User: A phenylalanine on a helix, with a lysine and a tyrosine one turn along, marks this site on the BEN domain of human BEN domain-containing protein 7.

The target sequence is: GFDVFMPKSQLDSILSNYTRSGSLLFRKLVCAFFDDKTLANSLPNGKRKRGLNDNRKGLDQNIVGAIKVFTEKYCTANHVDKLPGPRDWVQILQDQIKLARRRLKR

The starting antibody Fv is: VH: QVQLVQSGAEVKKPGASVKVSCKASGYTFQYHYIHWVRQAPGQGLEWMGYIGPKSGDTSYHQNFKDRVTMTRDTSISTAYMELSRLRSDDTAVYYCARLGYKDFLHFFFAIWGQGTTVTVSS VL: DIVMSQSPSSLSASVGDRVTITCKSSQSLLHKFINHSWLAWYQQKPGKSPKLLIYWASNRLSGVPDRFSGSGSGTDFTLTISSLQPEDFATYYCQQTTKGYTFGQGTKLEIK

Here is the predicted structure of the unmutated complex.
């Protein structure tokens, strides 16, 4: 299991905007758990680039796992059209990391 | 207002089949799974499975997997549950139910049909 | 499968009494994000469909009187009626939604 906490009011706010997209829900949850500094300094699965002096860390896989499991349950419970596949999870994380890096450069 | 209205009571003999309908109104039928739950006389509630109206996908509890078929007709916003090879212990009230979708109710049965009594006797 | 065990199976009480019904799950129902449990309580009167009372273990559905409260987390849960009213005589069910949908066997609350 995964020991992860989010305030109920924050989760309610994310879910109150009824969504038919599992990818959008996953993205919103990722941004709720990881601020821009954390995202920008991270690799989506914890793997480092080969041969580079890269101080970036993997995202906390306990949190990522909890977000993934919650998203899957929400989509199956609420008949959401598109549940992200295995490659989609990683791609969404990569996109959020890139966007966080751009936001920090201003 | 959201409603689930079920078909009327049925009396069947052992070995027959029964098909119960559940007509939805007050919401977009395609966006919400329809679940089926039964209750034998004097007994508790037993979850049977669900159907997704848009895709037609189903998930059945193991106890019913070999005998239950859930279908739908999206043109009339109606879900169906058919139970075959009926036995006397299938005598029960059969409910359709739906999960909520606001106020953090997304995982709990906020909406129920009125129930359909199926009596299986020889 | 997650097993849901309710206690007691039946209970006799008078109007005005405080009653407590318990529910125990064979596995933790704790939600990892919000420290709330995947548990609901339903009320069912004879001849009627079940009605949702409590969700996420402790949240009252809109329109449910304040005398109903849910508590507990993980594996041990309680439904309390603080001052029993005539309309509260019914059967009460807990339900987990963590893995599938499993109900407790029910607690019948009868007038004494």
């Amino acid at each position: 299991g995964f020991d992860v906490f989010m305030p109920k009011s924050q989760l309610d706010s994310i879910l109150s905007n009824y969504t038919r997209s599992g990818s959008l829900l996953f993205r919103k949850l990722v941004c709720a758990f990881f601020d821009d500094k954390t995202l920008a300094n991270s690799l989506p699965n914890g793997k480092r680039k080969r041969g580079l002096n890269d101080n970036r860390k993997g995202l906390d896989q306990n949190i990522v796992g909890a977000i993934k499991v919650f998203t899957e349950k929400y989509c199956t419970a609420n008949h959401v059209d598109k549940l992200p596949g295995p490659r989609d999870w990683v791609q969404i994380l990569q996109d959020q990391i890139k966007l966080a890096r751009r936001r920090l450069k201003r | 207002q959201v409603q689930l209205v079920q078909s009327g009571a049925e009396v069947k003999k052992p070995g027959a089949s029964v098909k119960v309908s559940c007509k939805a109104s007050g919401y977009t039928f395609q966006y919400h799974y329809i679940h089926w739950v039964r209750q034998a006389p004097g007994q508790g509630l037993e979850w049977m499975g669900y159907i997704g109206p848009k895709s037609g996908d189903t998930s059945y509890h193991q106890n019913f997997k070999d005998r239950v078929t859930m279908t739908r007709d999206t043109s009339i916003s109606t879900a169906y549950m058919e139970l075959s090879r009926l036995r006397s212990d299938d005598t029960a009230v059969y409910y359709c139910a739906r999960l909520g979708y606001k106020d953090f109710l997304h995982f709990f049965f906020a909406i129920w049909g009125q129930g359909t009594t199926v009596t299986v006797s020889s | 499968d997650i097993v849901m065990s309710q206690s007691p199976s039946s209970l006799s009480a008078s109007v005005g009494d405080r009653v407590t019904i318990t529910c125990k799950s064979s596995q933790s129902l704790l939600h990892k994000f919000i420290n709330h449990s995947w548990l609901a309580w339903y009320q069912q009167k004879p001849g009627k469909s079940p009605k949702l009372l409590i969700y996420w273990a402790s949240n009252r559905l809109s329109g449910v009187p304040d005398r109903f409260s849910g508590s507990g987390s993980g594996t041990d849960f309680t439904l309390t009626i603080s001052s029993l009213q005539p309309e509260d005589f019914a059967t009460y069910y807990c339900q987990q939604t963590t893995k599938g949908y499993t109900f407790g066997q029910g607690t019948k609350l009868e007038i004494k």

Reply: That is target F70, followed by K73 and Y74. VH and VL mark the antibody's heavy and light chains, each numbered sequentially rather than by an antibody scheme. All structures and binding outcomes here are computed, and none is measured.

User: With the start as the working design, what does VH F104Q do?

Reply: It gives an equally poor predicted binder. An aromatic ring in CDR-H3 becomes a polar amide, but neither version has a reliable placement on the target, so there are no contacts to compare. The change is dropped.

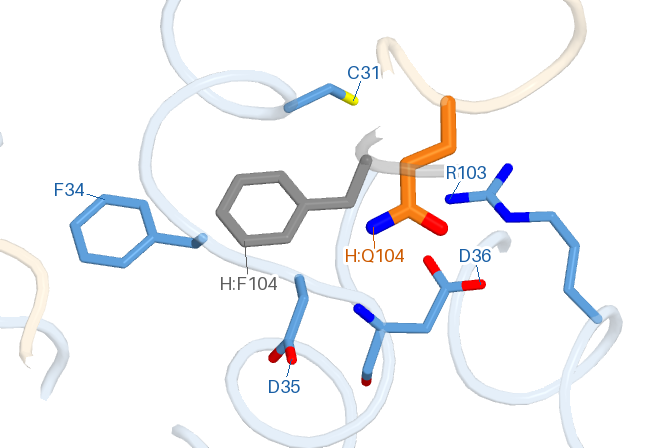
VH F104Q near target F34, D35 and D36, with the old binder laid onto the new pose, the old side chain gray, the new one orange and target residues blue. These views use one predicted model apiece and draw its polar contacts as dashes; the discussion ignores those that don't recur across predictions.

User: What about VL K32R?

Reply: Predicted binding stays just as poor. Arginine keeps the positive charge at this CDR-L1 position, and the antibody's placement remains uncertain.

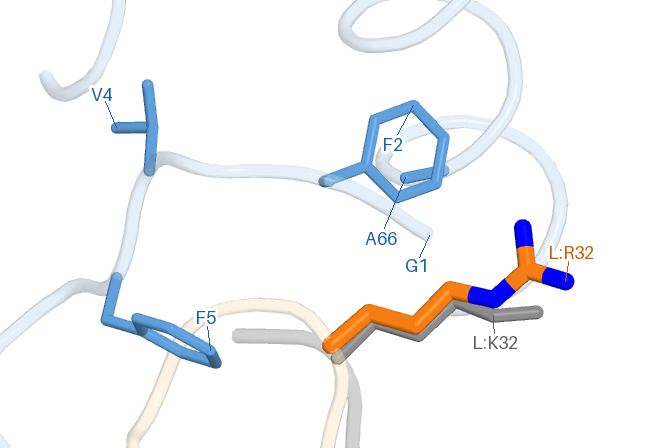
VL K32R with target F2, V4 and F5.

User: And VL F33V, next door?

Reply: This too is as poor a predicted binder as the start. Trading the ring for a small branched side chain leaves the binding mode unresolved.

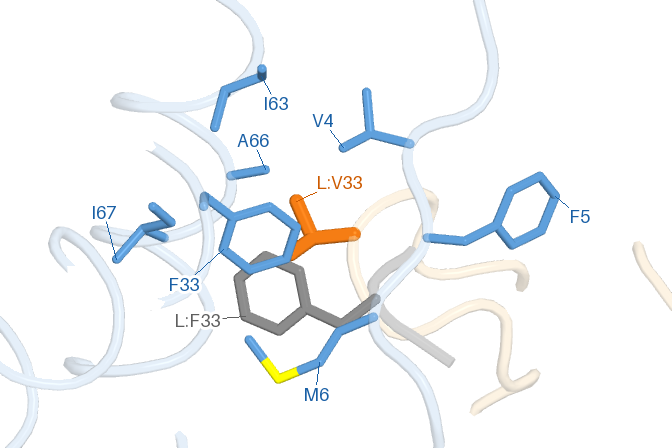
VL F33V with target V4, M6, F33 and A66.

User: How does VL T97E fare?

Reply: The variant is an equally weak predicted binder. It adds a negative charge to CDR-L3, but no dependable interface emerges.

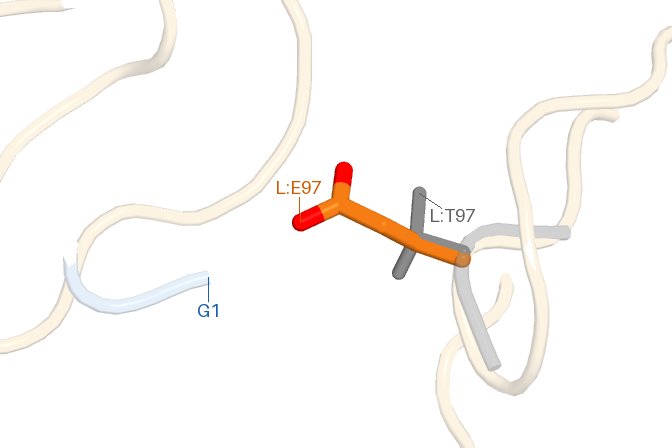
VL T97E near target G1, with the old binder laid onto the new pose.

User: What happens with VL W38Q?

Reply: The prediction is just as poor. Glutamine replaces a bulky CDR-L1 ring, and neither version docks convincingly.

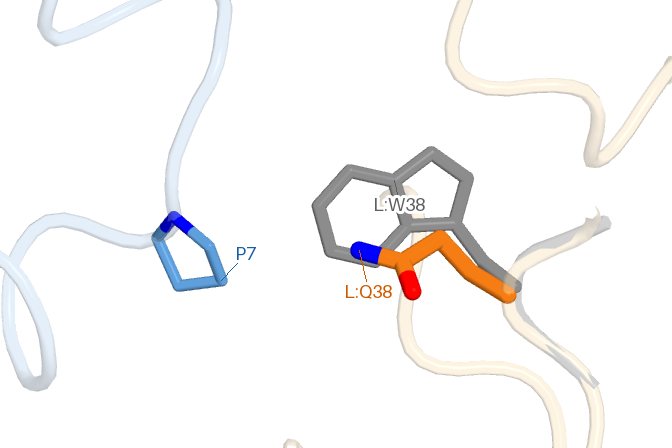
VL W38Q near target P7, with the old binder laid onto the new pose.

User: And VL K32T?

Reply: It is about the same as a predicted binder. Shortening this side chain and removing its charge settles the placement no more than arginine does.

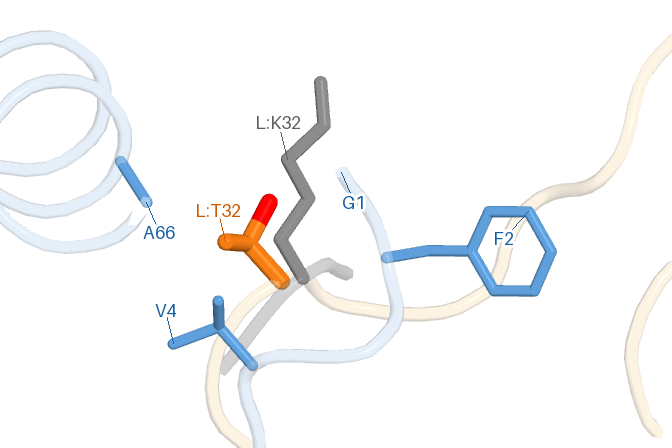
VL K32T with target F2, V4 and A66.

User: What does VL T98L do?

Reply: Predicted binding hardly moves. With a hydrophobic leucine at this CDR-L3 position, the complex is still ill defined. The start remains the working design.

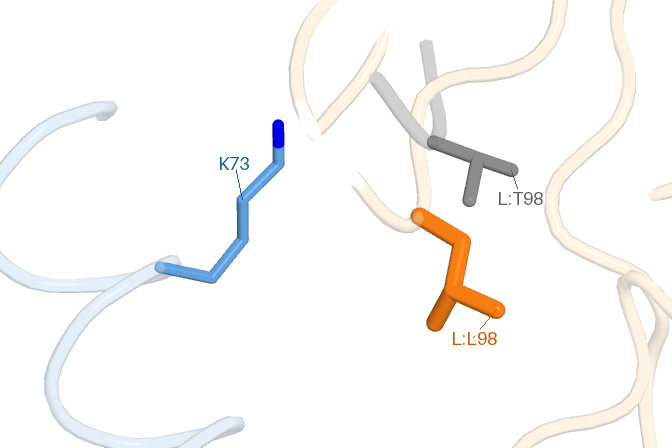
VL T98L with target K73.

User: And VL T98D, at the same position?

Reply: That is a better predicted binder, and it becomes the working design. Where the threonine version has no trustworthy placement, VL D98 makes a backbone hydrogen bond to target K73. A negative side chain plausibly suits the neighbourhood of that lysine in a way that threonine and leucine cannot. This is an inference, since no salt bridge appears.

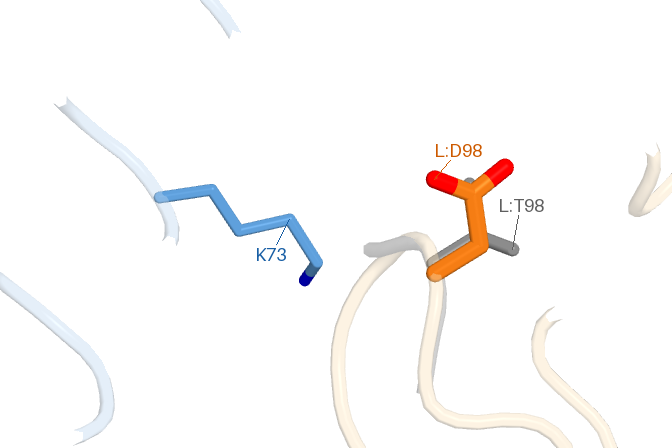
VL T98D with target K73.

User: What comes of VH F104L + H106L?

Reply: The pair makes a poorer predicted binder and is not kept. Beforehand, VH F104 rests against target K8, L11, D12 and L15, while VH H106 meets target L15 and Y74 and makes a backbone hydrogen bond to N78. With leucines at both CDR-H3 positions, the placement becomes uncertain again. This trial cannot say which change is responsible.

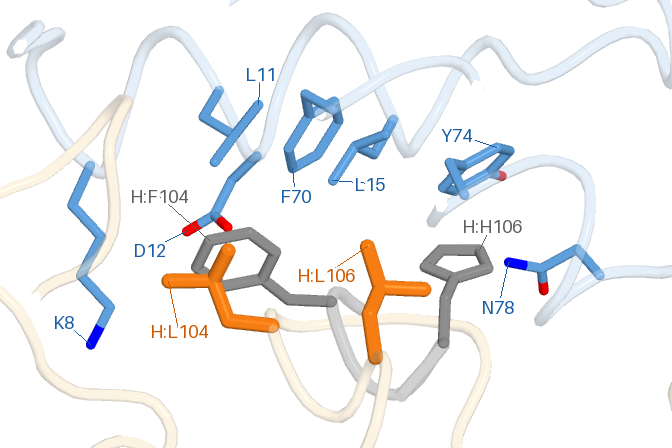
VH F104L + H106L with target L11, L15, Y74 and N78.

User: How about VH Y33L + F104L?

Reply: This is a far better predicted binder, and both changes join the working design. In CDR-H1, VH Y33 lies against target T76, A77 and H79 and hydrogen bonds to the T76 backbone. Leucine keeps only the A77 and H79 contacts. VH L104 still covers target K8, L11 and D12 but no longer reaches L15.

Lost contacts do not explain such a gain. Perhaps the smaller side chains let the loops seat more comfortably, though neither change can take the credit alone. Because VH F104L is tolerated here, suspicion for the previous trial falls on VH H106L.

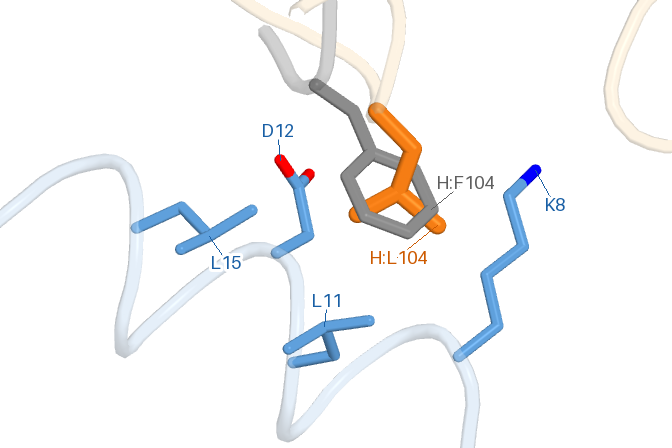
VH F104L with target K8, L11, D12 and L15.

User: What does VH H106I + VL F33L give?

Reply: A far poorer predicted binder, so both changes are discarded. In the working design, VH H106 sits against target L15, Y74 and N78, with a backbone hydrogen bond to N78, and VL F33 touches target V4 and A66. The variant has no credible binding mode. The changes are not separated, but again an aliphatic residue at VH 106 accompanies a loss, which suggests that a polar ring suits this partly polar patch.

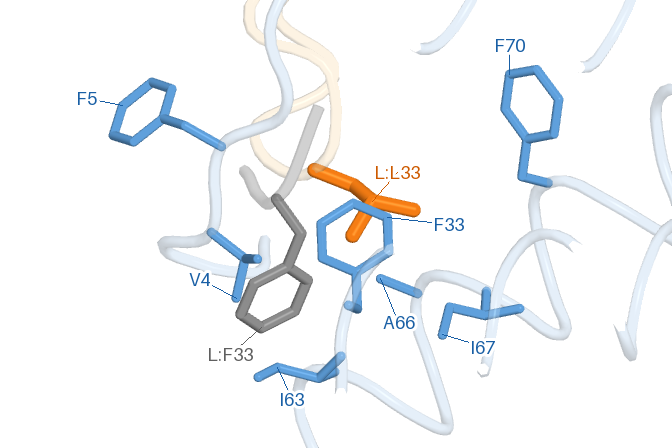
VL F33L with target V4, F33, A66 and F70.

User: And VL H31L?

Reply: Leucine makes it a better predicted binder and is carried forward. The CDR-L1 histidine only grazes target F70, whereas leucine packs against it. Covering an aromatic ring with a nonpolar side chain shields both from water, which likely accounts for the gain.

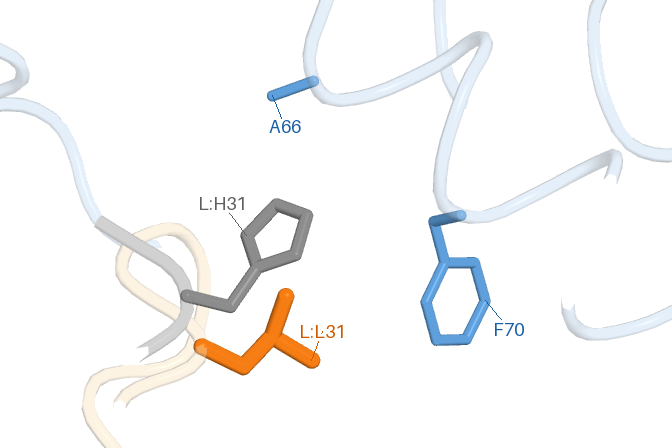
VL H31L with target A66 and F70.

User: What about VH H32I?

Reply: The result is a poorer predicted binder, so histidine stays. Either residue in this CDR-H1 position just brushes target H79. Elsewhere, VH Y31 trades its packing against target R20 for a backbone hydrogen bond, VH L104 gains a backbone hydrogen bond to target D12, and VL F33 loses target A66. The local contacts do not explain the decline, though the scattered shifts hint that the antibody sits differently.

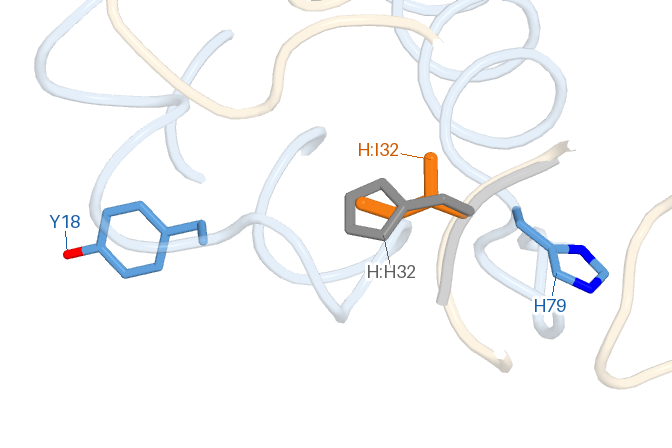
VH H32I with target Y18 and H79.

User: How does VH L33H compare?

Reply: It is a comparable predicted binder, and the working design keeps leucine. Histidine preserves the contacts with target A77 and H79 and adds hydrogen bonds to the backbone of T76 and A77. VH Y31 gains a backbone hydrogen bond to target R20, VL L30 reaches target F2, and VL F33 pairs its backbone with that of target F5, while VH H106 loses its packing with target N78. New hydrogen bonds replace bonds to water, which may be why they bring no net benefit.

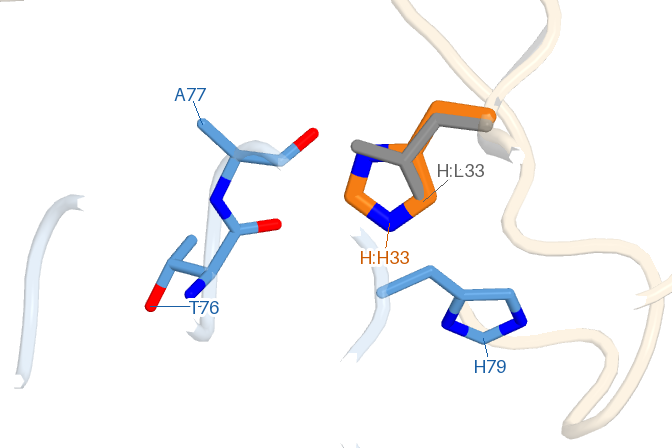
VH L33H with target T76, A77 and H79.

User: What happens with VH H106R?

Reply: Arginine yields a poorer predicted binder and is set aside. It retains histidine's contacts with target L15, Y74 and N78, reaches Y18, and hydrogen bonds to Y74 and the L15 backbone. VH H32 and VH Y101 also meet target Y18, and VH D103 presses against target D12. Confining a long charged side chain, or crowding those two aspartates, may cost more than the extra contacts return.

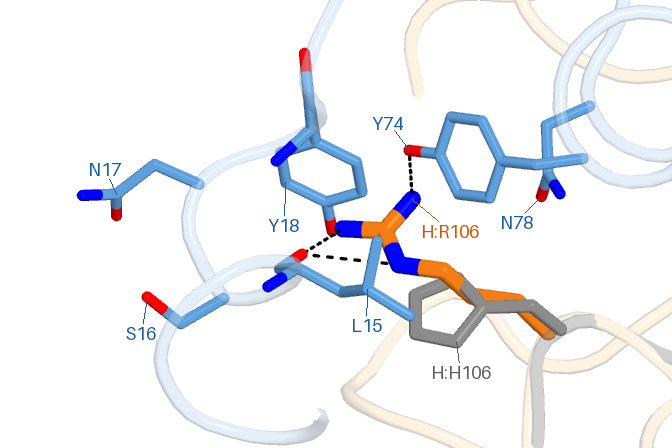
VH H106R with target L15, Y18, Y74 and N78.

User: What does VL F33V do in the present working design?

Reply: Predicted binding is about level, and phenylalanine stays. VL F33 now nestles among target F2, F33, A66 and F70, with a hydrogen bond between its backbone and that of target M6. Valine keeps all of this except F70.

Elsewhere, VH L104 gains a backbone hydrogen bond to target D12, and VH K54 approaches the like-charged target R20. VH H106 loses target N78, and VL H36 loses target K8. The backbone bond and remaining hydrophobic contacts appear to suffice.

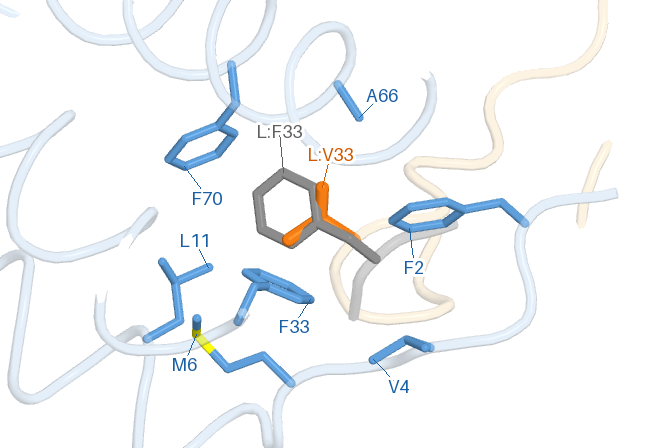
VL F33V with target F2, M6, F33, A66 and F70.

User: And VL K32L + F33W?

Reply: Together they make a similar predicted binder, and neither is adopted. Leucine touches target F2 as lysine does. Tryptophan keeps target F2, F33 and F70, exchanges A66 for M6 and L11, and pairs its backbone with F5 as well as M6. VL N35 gains target V4, but VH K54 loses its packing with target D81 and VL H36 loses target K8. The gains and losses may simply cancel.

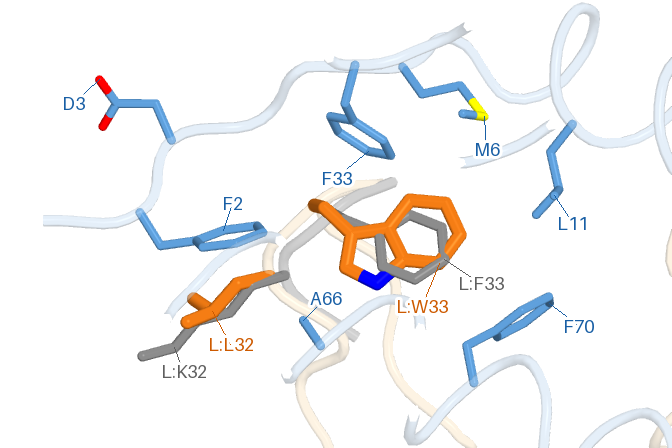
VL K32L + F33W with target F2, M6, L11, F33 and F70.

User: What about VH L104E + VL K32W?

Reply: That combination is a poorer predicted binder and is dropped. Glutamate gives up leucine's contacts with target K8 and L11 and lies against D12, placing two negative charges together. Tryptophan keeps lysine's contact with target F2 and adds N62, I63 and A66.

Meanwhile, VL F33 loses its backbone bond to target M6, and VH D103 is no longer close to target D12. VH Y31 gains a backbone hydrogen bond to target R20, and VH H32 and VH Y101 reach target Y18. Repulsion and lost packing at VH 104 are plausible causes, but the trial does not isolate them.

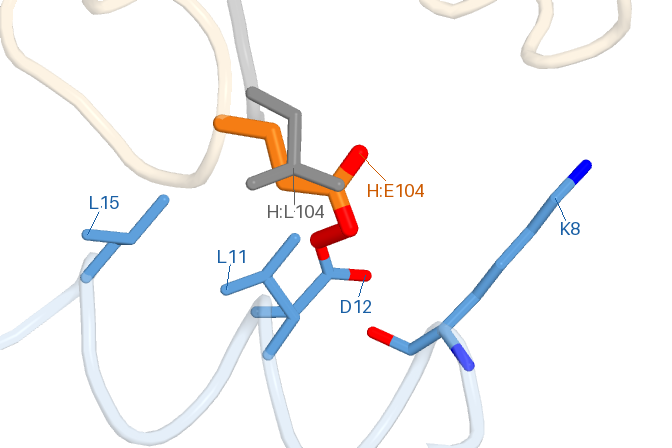
VH L104E with target K8, L11, D12 and L15.

User: Which design ranks highest overall?

Reply: The one carrying VH Y33L + F104L and VL H31L + T98D. It is a far better predicted binder than the start, and its interface is modelled with moderate confidence.

Its sequence is: VH: QVQLVQSGAEVKKPGASVKVSCKASGYTFQYHLIHWVRQAPGQGLEWMGYIGPKSGDTSYHQNFKDRVTMTRDTSISTAYMELSRLRSDDTAVYYCARLGYKDLLHFFFAIWGQGTTVTVSS VL: DIVMSQSPSSLSASVGDRVTITCKSSQSLLLKFINHSWLAWYQQKPGKSPKLLIYWASNRLSGVPDRFSGSGSGTDFTLTISSLQPEDFATYYCQQTDKGYTFGQGTKLEIK

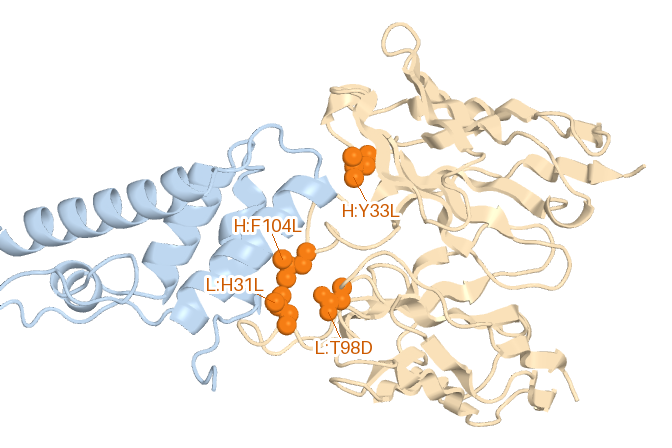
The whole final complex, with the target pale blue, the binder pale orange and side chains that differ from the start as orange spheres.

User: What does this target want from a binder?

Reply: The predictions favor nonpolar cover for target F70 and its surroundings, supplied by VL L31, VL F33, VL W38 and VH F107. Leucine is preferred to histidine at VL 31. VL 33 pairs its backbone with target M6 and accepts valine, or tryptophan alongside VL K32L, although leucine there is part of a much poorer pair. Near target K73, aspartate at VL 98 is favored over threonine or leucine.

On the heavy chain, the predictions favor leucines at VH 33 and VH 104 as a pair, the first facing target A77 and H79 and the second K8, L11 and D12. Histidine serves about as well at VH 33, and it is the best residue tried at VH 106, against target L15, Y74 and N78. VH K54 adds a salt bridge to target D81, though no trial changes that residue.

The predictions argue against arginine at VH 106 and isoleucine at VH 32. Less firmly, because the evidence comes from paired changes, they disfavor aliphatic residues at VH 106 and a negative charge at VH 104 beside target D12. Extra contacts alone do not make a better predicted binder here.